Mutating a minibinder against Nostoc flagellar protein FliS

Target, FliS: MNDFTQTFLLRQEAQANLDNLVSNLQTIQTLLQEGQSPTIENIIKESIYLIEKIMPNLAFDNALKLTYLVRFLVNCLLDLETISSDTDKINQTIQEITIWHDTVITIFQSN

Starting binder: SRRERVRDLEKFVERYFRIVSRLIDFLLREAGGNEEAKREAEELRKMFERDEKKRTKRLKEILNE

The two are predicted to dock like this:
Amino acid sequence: MNDFTQTFLLRQEAQANLDNLVSNLQTIQTLLQEGQSPTIENIIKESIYLIEKIMPNLAFDNALKLTYLVRFLVNCLLDLETISSDTDKINQTIQEITIWHDTVITIFQSN
Amino acid sequence: SRRERVRDLEKFVERYFRIVSRLIDFLLREAGGNEEAKREAEELRKMFERDEKKRTKRLKEILNE
């Protein structure tokens, strides 16, 4: 496999993983509003695995940001029962996800 | 059940720390000789280690209730 072909394939895979991460963050927001807890857990886990796959393609500052996003997602997963039972916590979590969604899009645009 | 969910979360916390360790190792490699970047990655490692200890302790307490 030549360098041009390998570079193109790696870029396409990273782009798809970033697109999927953006989509997953939007889905988590929707499901929090609807109260669909078991599905949210699976999407959070998938999102963490997507970040692990994305990280090697990122410059340090962007990789650092996504590592903080992993921390946020794990905390959401571990606190999900508490969050889902409290409207104020649901709204706070949705606001935090909106900020992360915008951050990931910015990484997407600079990549 | 809630108890089964807590056991599944405990297993995930173990896997999560391994994922984070790999991510932080990557960050340390990308930092190279940049001492500020190294400090940021090491502080992040300490943060995750505190998180893991706290969460593992809480999950074990729930399982022993």

The structures and binding effects described here came from prediction and are presumably sensible estimates, but none was measured.

1. V20L/R22A changed the binder's first helix, where Val20 grazed the target's Val70 and Arg22 formed a salt bridge with its Glu52. Predicted binding was reduced, so the starting design remained the baseline. Leu20 packed against Val70, but Ala22 made no lasting contact, and the binder's Ile19 and Leu23 also left Glu52. Either mutation could have been responsible.

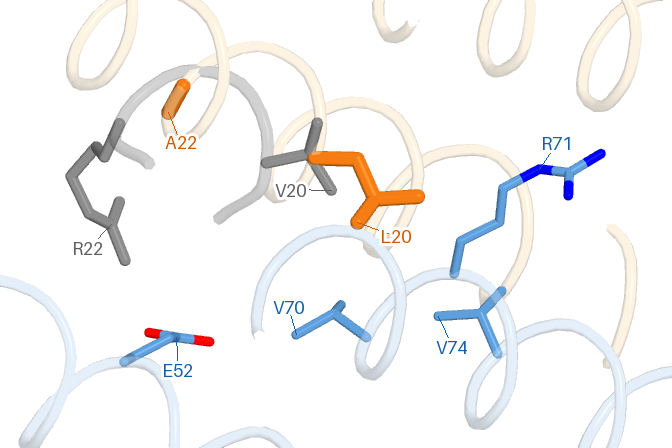
V20L/R22A near the target's Glu52 and Val70, with old side chains in gray, new ones in orange and target residues in blue. Only one of the repeated predictions is pictured each time, with dashes for its possible hydrogen bonds; only those that persist from model to model count as bonds in the text.

2. L23N/E40F altered both binder helices: Leu23 had rested on the target's Glu52 and Met55, and Glu40 on its Leu64. The modelled interface deteriorated sharply. Asn23 touched Met55 and hydrogen-bonded to Thr67, while Phe40 stayed on Leu64. A small polar group probably suited the surface around Met55 poorly, though Phe40 may have contributed.

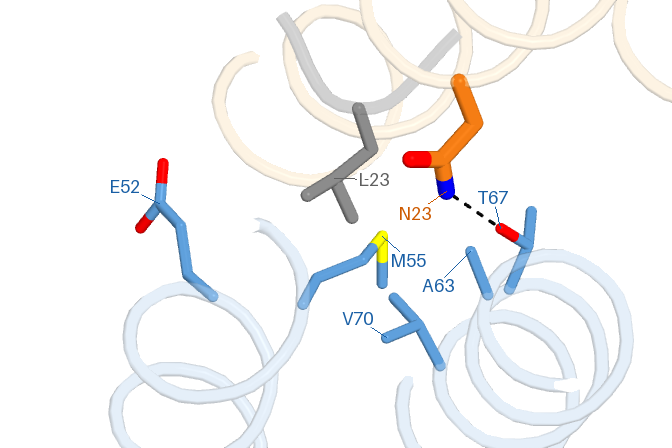
L23N beside the target's Glu52, Met55 and Thr67.

3. E40I alone replaced the second-helix glutamate lying against the target's Leu64. This variant was predicted to bind better and became the baseline. Ile40 touched the same leucine, so the likely gain came from covering a hydrophobic side chain with another instead of with a charged one.

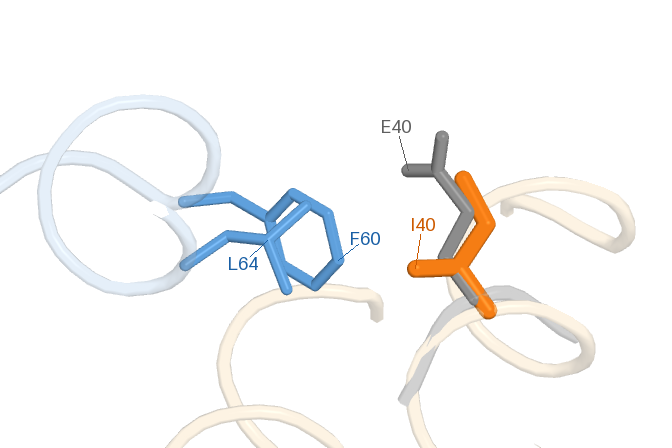
E40I with the target's Phe60 and Leu64.

4. L23Y/F26R changed positions a turn apart on the binder's first helix. Leu23 had contacted the target's Glu52 and Met55, and Phe26 its Met55, Pro56 and Ala63. Predicted binding improved, and both mutations were carried forward. Tyr23 spread across Met55, Phe60, Ala63, Leu64 and Thr67 and hydrogen-bonded to the Phe60 backbone. Arg26 lay against Phe60 and hydrogen-bonded to the backbone of Met55 and Leu58, where a target helix gives way to a loop. Broader packing and backbone recognition could both have helped.

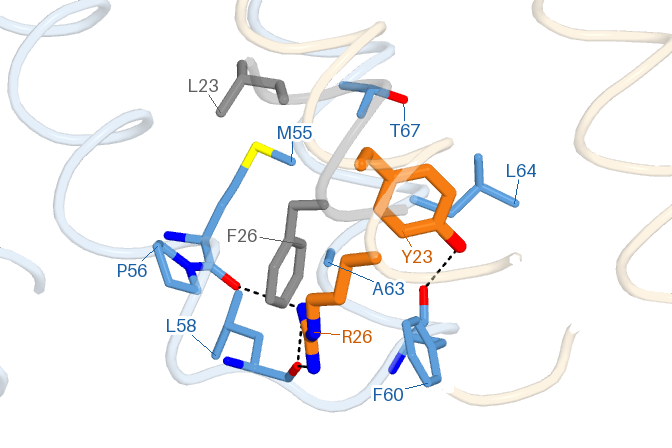
L23Y/F26R among the target's Met55, Leu58, Phe60, Ala63 and Leu64.

5. D51Q removed the charge from a second-helix aspartate that formed a salt bridge with the target's Arg71. The variant was predicted to bind worse than the baseline. Gln51 still touched Arg71 but could not form the ion pair, which probably explained the drop. The binder's Met47 also lost contact with that arginine.

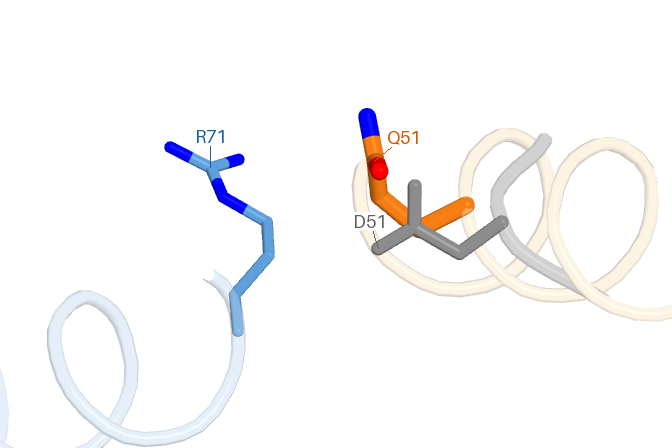
D51Q next to the target's Arg71.

6. L9K/F12L fell early in the binder's first helix. Leu9 had packed against the target's Leu77 and Leu78, and Phe12 against its Lys45, Ile48, Tyr49 and Leu77. The modelled interface deteriorated. Lys9 kept both leucine contacts and paired with the target's Glu41, but the binder's Arg5 lost its own bridge to that residue. Leu12 no longer reached Ile48 or Tyr49. A charge beside the leucines may have been costly, although the mutations were not separated.

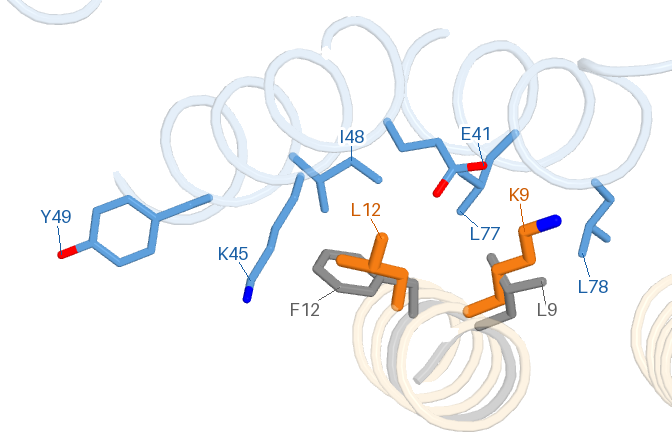
L9K/F12L facing the target's Glu41, Lys45, Ile48, Tyr49, Leu77 and Leu78.

7. F12L/R22N again replaced the binder's Phe12, along with Arg22, a salt-bridge partner of the target's Glu52. Predicted binding was essentially unchanged, and the baseline stayed. Leu12 retained the target's Lys45, Ile48 and Leu77, while Asn22 had no stable partner. Neither the ring nor this bridge appeared essential, which pointed suspicion toward Lys9 in variant 6 and Leu20 in variant 1.

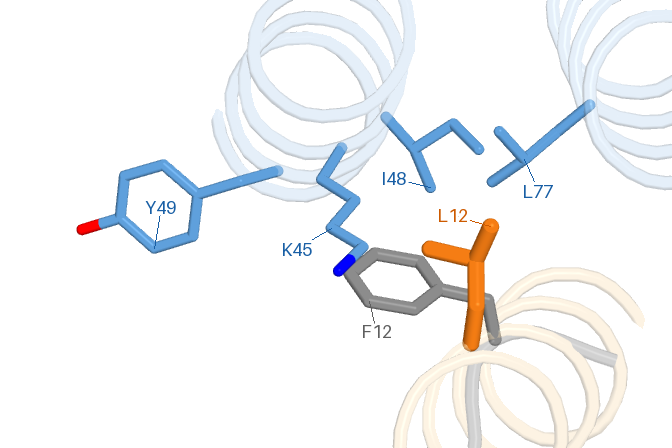
F12L with the target's Lys45, Ile48, Tyr49 and Leu77.

8. R26Y replaced the binder arginine that lay on the target's Phe60 and hydrogen-bonded to its Met55 and Leu58 backbone. Predicted binding fell steeply. Tyr26 kept only the Phe60 contact. Packing evidently could not substitute for a long, positively charged side chain able to donate hydrogen bonds to backbone carbonyls.

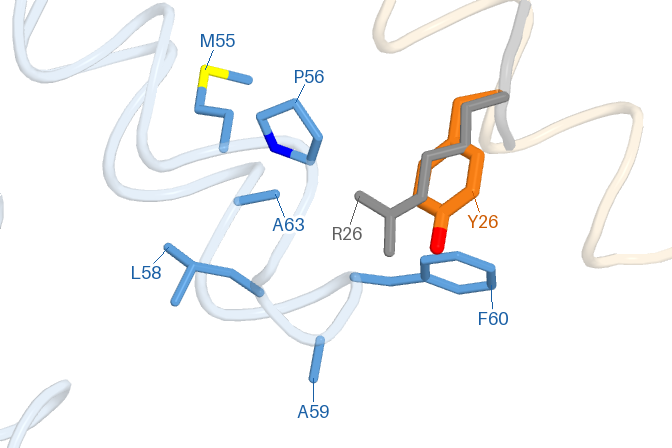
R26Y near the target's Met55, Leu58 and Phe60.

9. F12M/R58K paired a mutation of the binder's Phe12, on the target's Lys45, Ile48, Tyr49 and Leu77, with one late in the second helix, where Arg58 touched the target's Leu78 and bridged to Asp79. The variant was predicted to bind about as well as the baseline and was not adopted. Both new residues reproduced the old contacts, presumably because methionine preserved hydrophobic bulk and lysine preserved the charge.

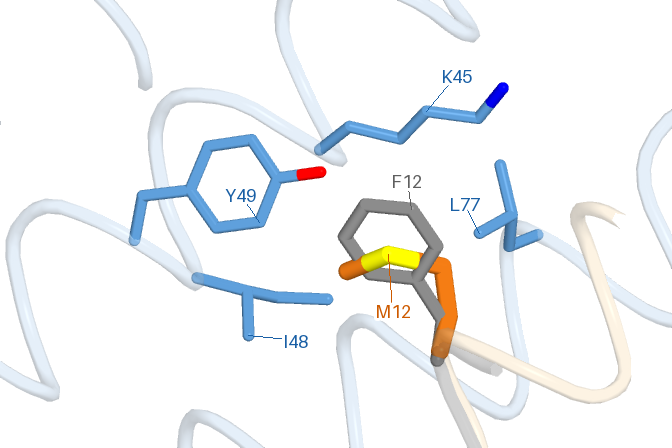
F12M against the target's Lys45, Ile48, Tyr49 and Leu77.

10. Y23H changed the binder tyrosine that covered the target's Met55, Phe60, Ala63, Leu64 and Thr67. A large reduction in predicted binding followed. His23 reached only Met55 and Ala63 and made no hydrogen bond to the Phe60 backbone, while the binder's Arg26 lost its bond to Met55. The smaller, more polar ring probably left this hydrophobic patch underfilled.

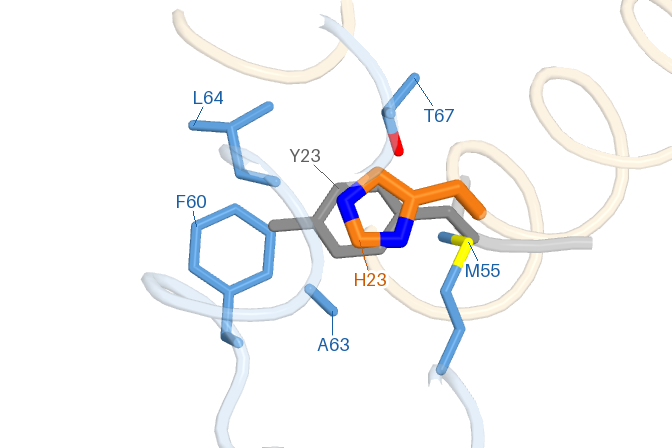
Y23H with the target's Met55, Phe60, Ala63, Leu64 and Thr67.

11. R15L/E65F removed two binder charges. Arg15, in the first helix, had packed on the target's Ile48, Tyr49 and Glu52 and formed a salt bridge with the last, while the C-terminal Glu65 sat near the target's like-charged Glu81. The modelled interface was no better or worse overall, so the baseline stood. Leu15 kept the packing, and Phe65 made no persistent contact. The binder's Arg18 picked up a bridge to Glu52, perhaps compensating for Arg15.

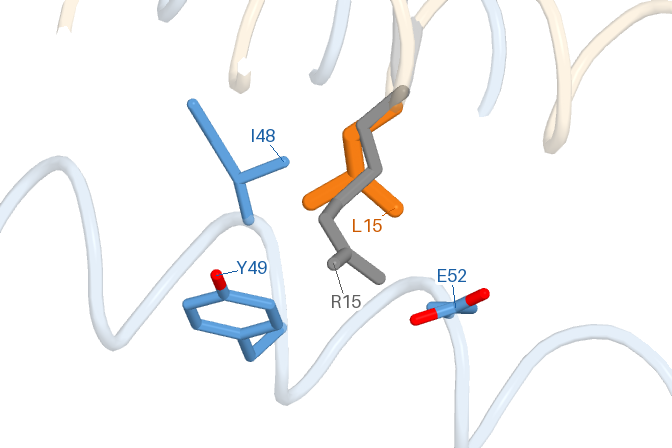
R15L beside the target's Ile48, Tyr49 and Glu52.

12. Y23F removed just the hydroxyl from the binder's Tyr23, which hydrogen-bonded to the target's Phe60 backbone and packed on the surrounding patch. Predicted binding held steady, and tyrosine was retained. Phe23 lost that bond and the Thr67 contact but still covered Met55, Phe60, Ala63 and Leu64. The ring therefore seemed to supply most of the position's value.

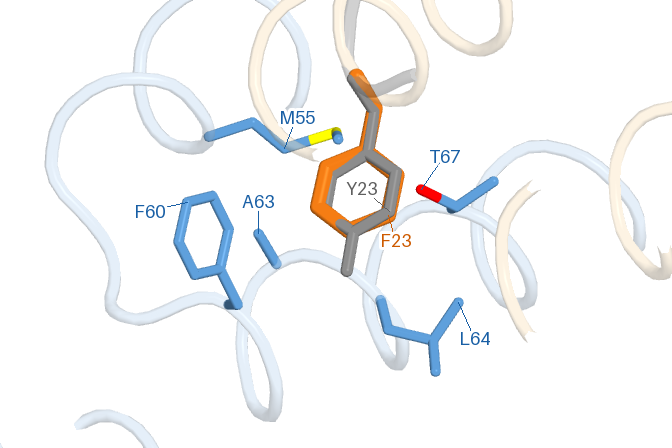
Y23F over the target's Met55, Phe60, Ala63, Leu64 and Thr67.

13. I19M/E65I replaced the binder's Ile19, which sat mid-helix against the target's Glu52, Met55 and Val70, and Glu65, near the target's Glu81. This pair was predicted to bind worse. Met19 had the same partners and Ile65 had no consistent one, so their contacts offered little explanation. The binder's Arg26 did lose its bond to Met55, possibly reflecting a shift in local packing.

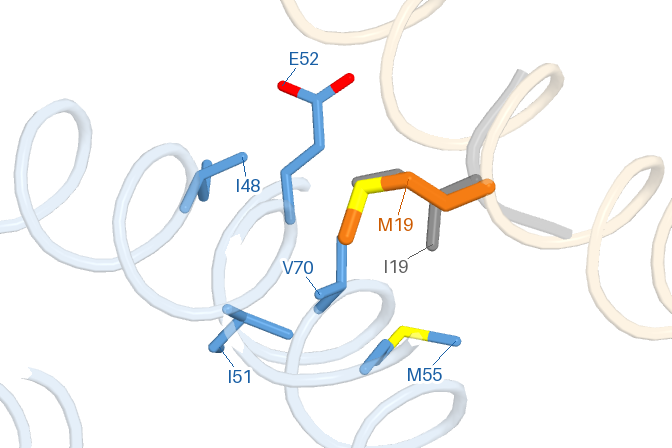
I19M among the target's Ile48, Glu52, Met55 and Val70.

14. Y23W/R55Q changed the binder's Tyr23, on the target's Met55 and Phe60 patch, and Arg55, in the second helix. Arg55 had hydrogen-bonded to the target's Asn75 and touched Leu78, close to the like-charged Arg71. Predicted binding was reduced. Trp23 kept most of the packing but not the backbone bond, and Gln55 kept Asn75 and Leu78. The binder's Arg26 again lost Met55, so the larger ring may have crowded it, though Gln55 could not be ruled out as a cause.

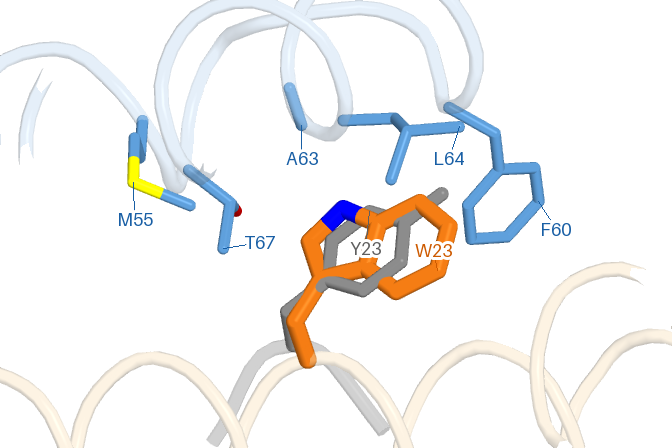
Y23W against the target's Met55, Phe60, Ala63 and Leu64.

15. R26H put histidine in place of the binder arginine bonded to the target's Met55 and Leu58 backbone. The variant was predicted to bind much worse. Like tyrosine, His26 touched only the target's Phe60. Histidine can donate hydrogen bonds, but it is shorter and usually neutral, and it apparently could not reach the same carbonyls.

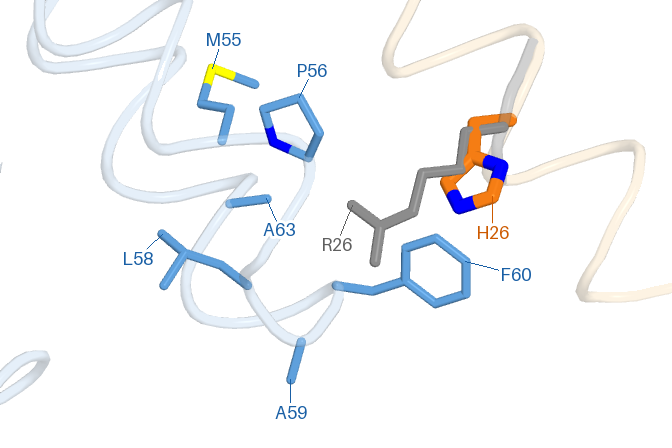
R26H near the target's Met55, Leu58 and Phe60.

16. Y23F/K38Q revisited the binder's Tyr23, on the target's Met55 and Phe60 patch, and added a mutation at Lys38, a second-helix residue with no regular target contact. There was no appreciable change in predicted binding, and neither mutation was kept. Phe23 packed as in variant 12, and Gln38 stayed out of the interface, again suggesting a dispensable hydroxyl.

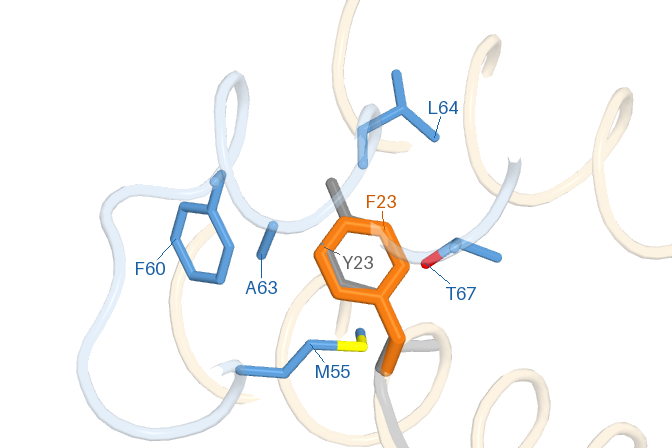
Y23F with the target's Met55, Phe60, Ala63 and Leu64.

17. R26I swapped the binder's Arg26, with its Phe60 packing and bonds to the target's backbone, for a branched hydrophobic residue. The modelled interface deteriorated greatly. Ile26 held no lasting target contact, and the binder's Glu30 also came off Phe60. Every replacement for this arginine had lost the backbone bonds, making them the likeliest source of its importance.

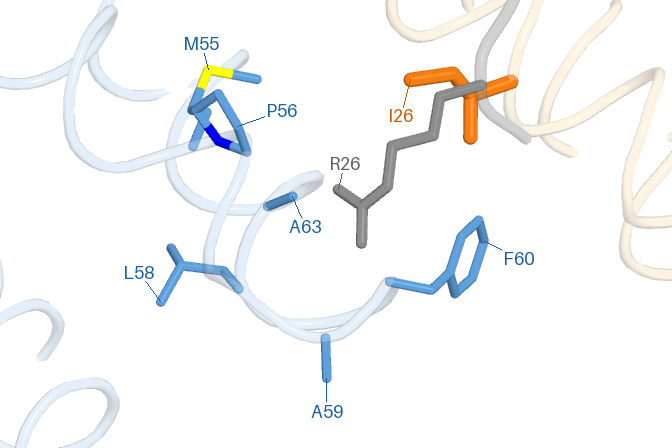
R26I opposite the target's Met55, Leu58 and Phe60.

18. D8Q neutralized a first-helix binder aspartate that bridged to the target's Lys45 but also sat near its Glu41. Predicted binding was about the same, leaving the baseline in place. Gln8 only brushed Lys45. Losing an attraction and a repulsion together may have roughly cancelled out.

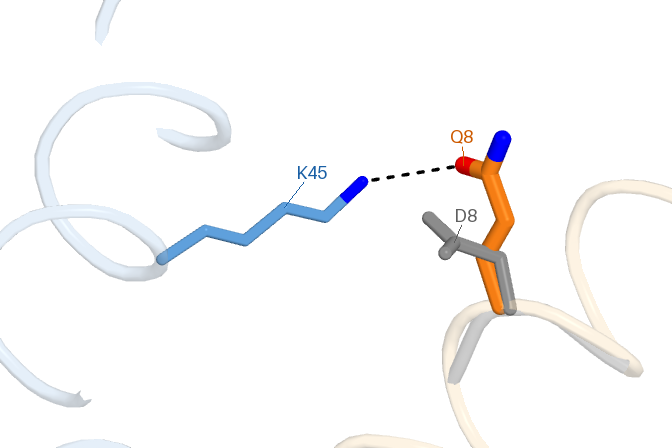
D8Q beside the target's Lys45.

19. R55F replaced the binder arginine that hydrogen-bonded to the target's Asn75, touched Leu78 and lay near Arg71. The modelled interface improved, and this variant became the baseline. Phe55 packed across Val74, Asn75 and Leu78, while the binder's Lys54 took over hydrogen bonding to Asn75. Added hydrophobic packing seemed a likelier cause than charge relief alone, since Lys54 now sat near Arg71 itself.

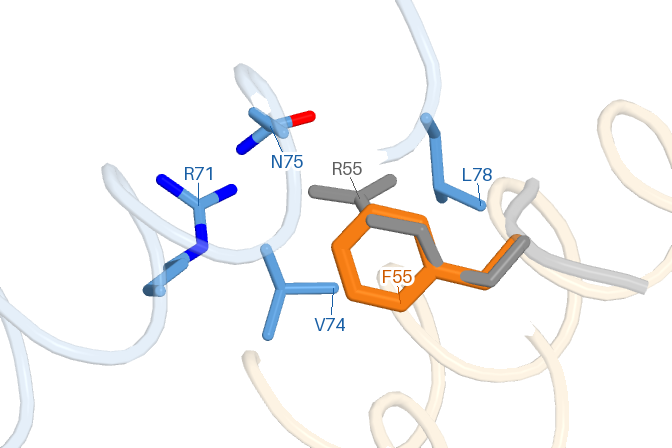
R55F with the target's Arg71, Val74, Asn75 and Leu78.

The best design carried L23Y/F26R/E40I/R55F. It was predicted to bind far better than the starting binder, with a confidently modelled interface.

Final binder: SRRERVRDLEKFVERYFRIVSRYIDRLLREAGGNEEAKRIAEELRKMFERDEKKFTKRLKEILNE

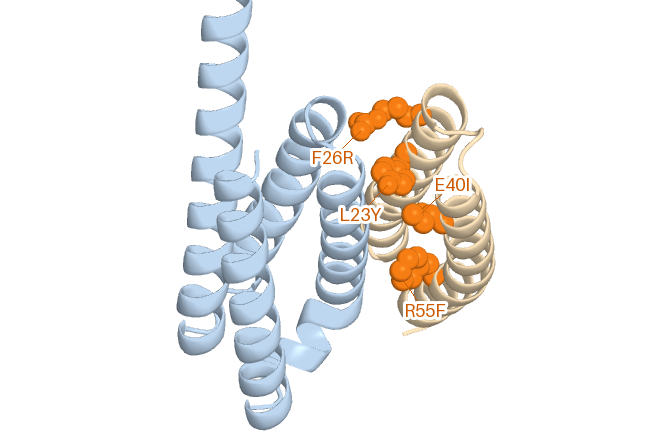
The final complex, with the target in pale blue, the binder in pale orange and side chains differing from the start as orange spheres.

The predictions favored two features above all on the binder's first helix: a tyrosine or phenylalanine at 23, covering the target's Met55, Phe60, Ala63 and Leu64, and an arginine at 26, reaching the backbone of Met55 and Leu58. On the second helix, they favored isoleucine at 40 against the target's Leu64, aspartate at 51 opposite Arg71, and phenylalanine at 55 over Val74, Asn75 and Leu78.

Elsewhere, the modelled interface was more permissive, mostly on the evidence of paired mutations. Binder position 12 accepted phenylalanine, methionine or leucine, and 58 accepted either arginine or lysine opposite the target's Asp79. The salt bridges from binder positions 8, 15 and 22 each appeared dispensable, the latter two perhaps because several arginines could reach the target's Glu52.

The clearest changes to avoid, by these predictions, were histidine at binder position 23, tyrosine, histidine or isoleucine at 26, and loss of the negative charge at 51. Lysine at 9, methionine at 19, leucine at 20, and asparagine or tryptophan at 23 also looked unfavorable, but each was tested only alongside another mutation.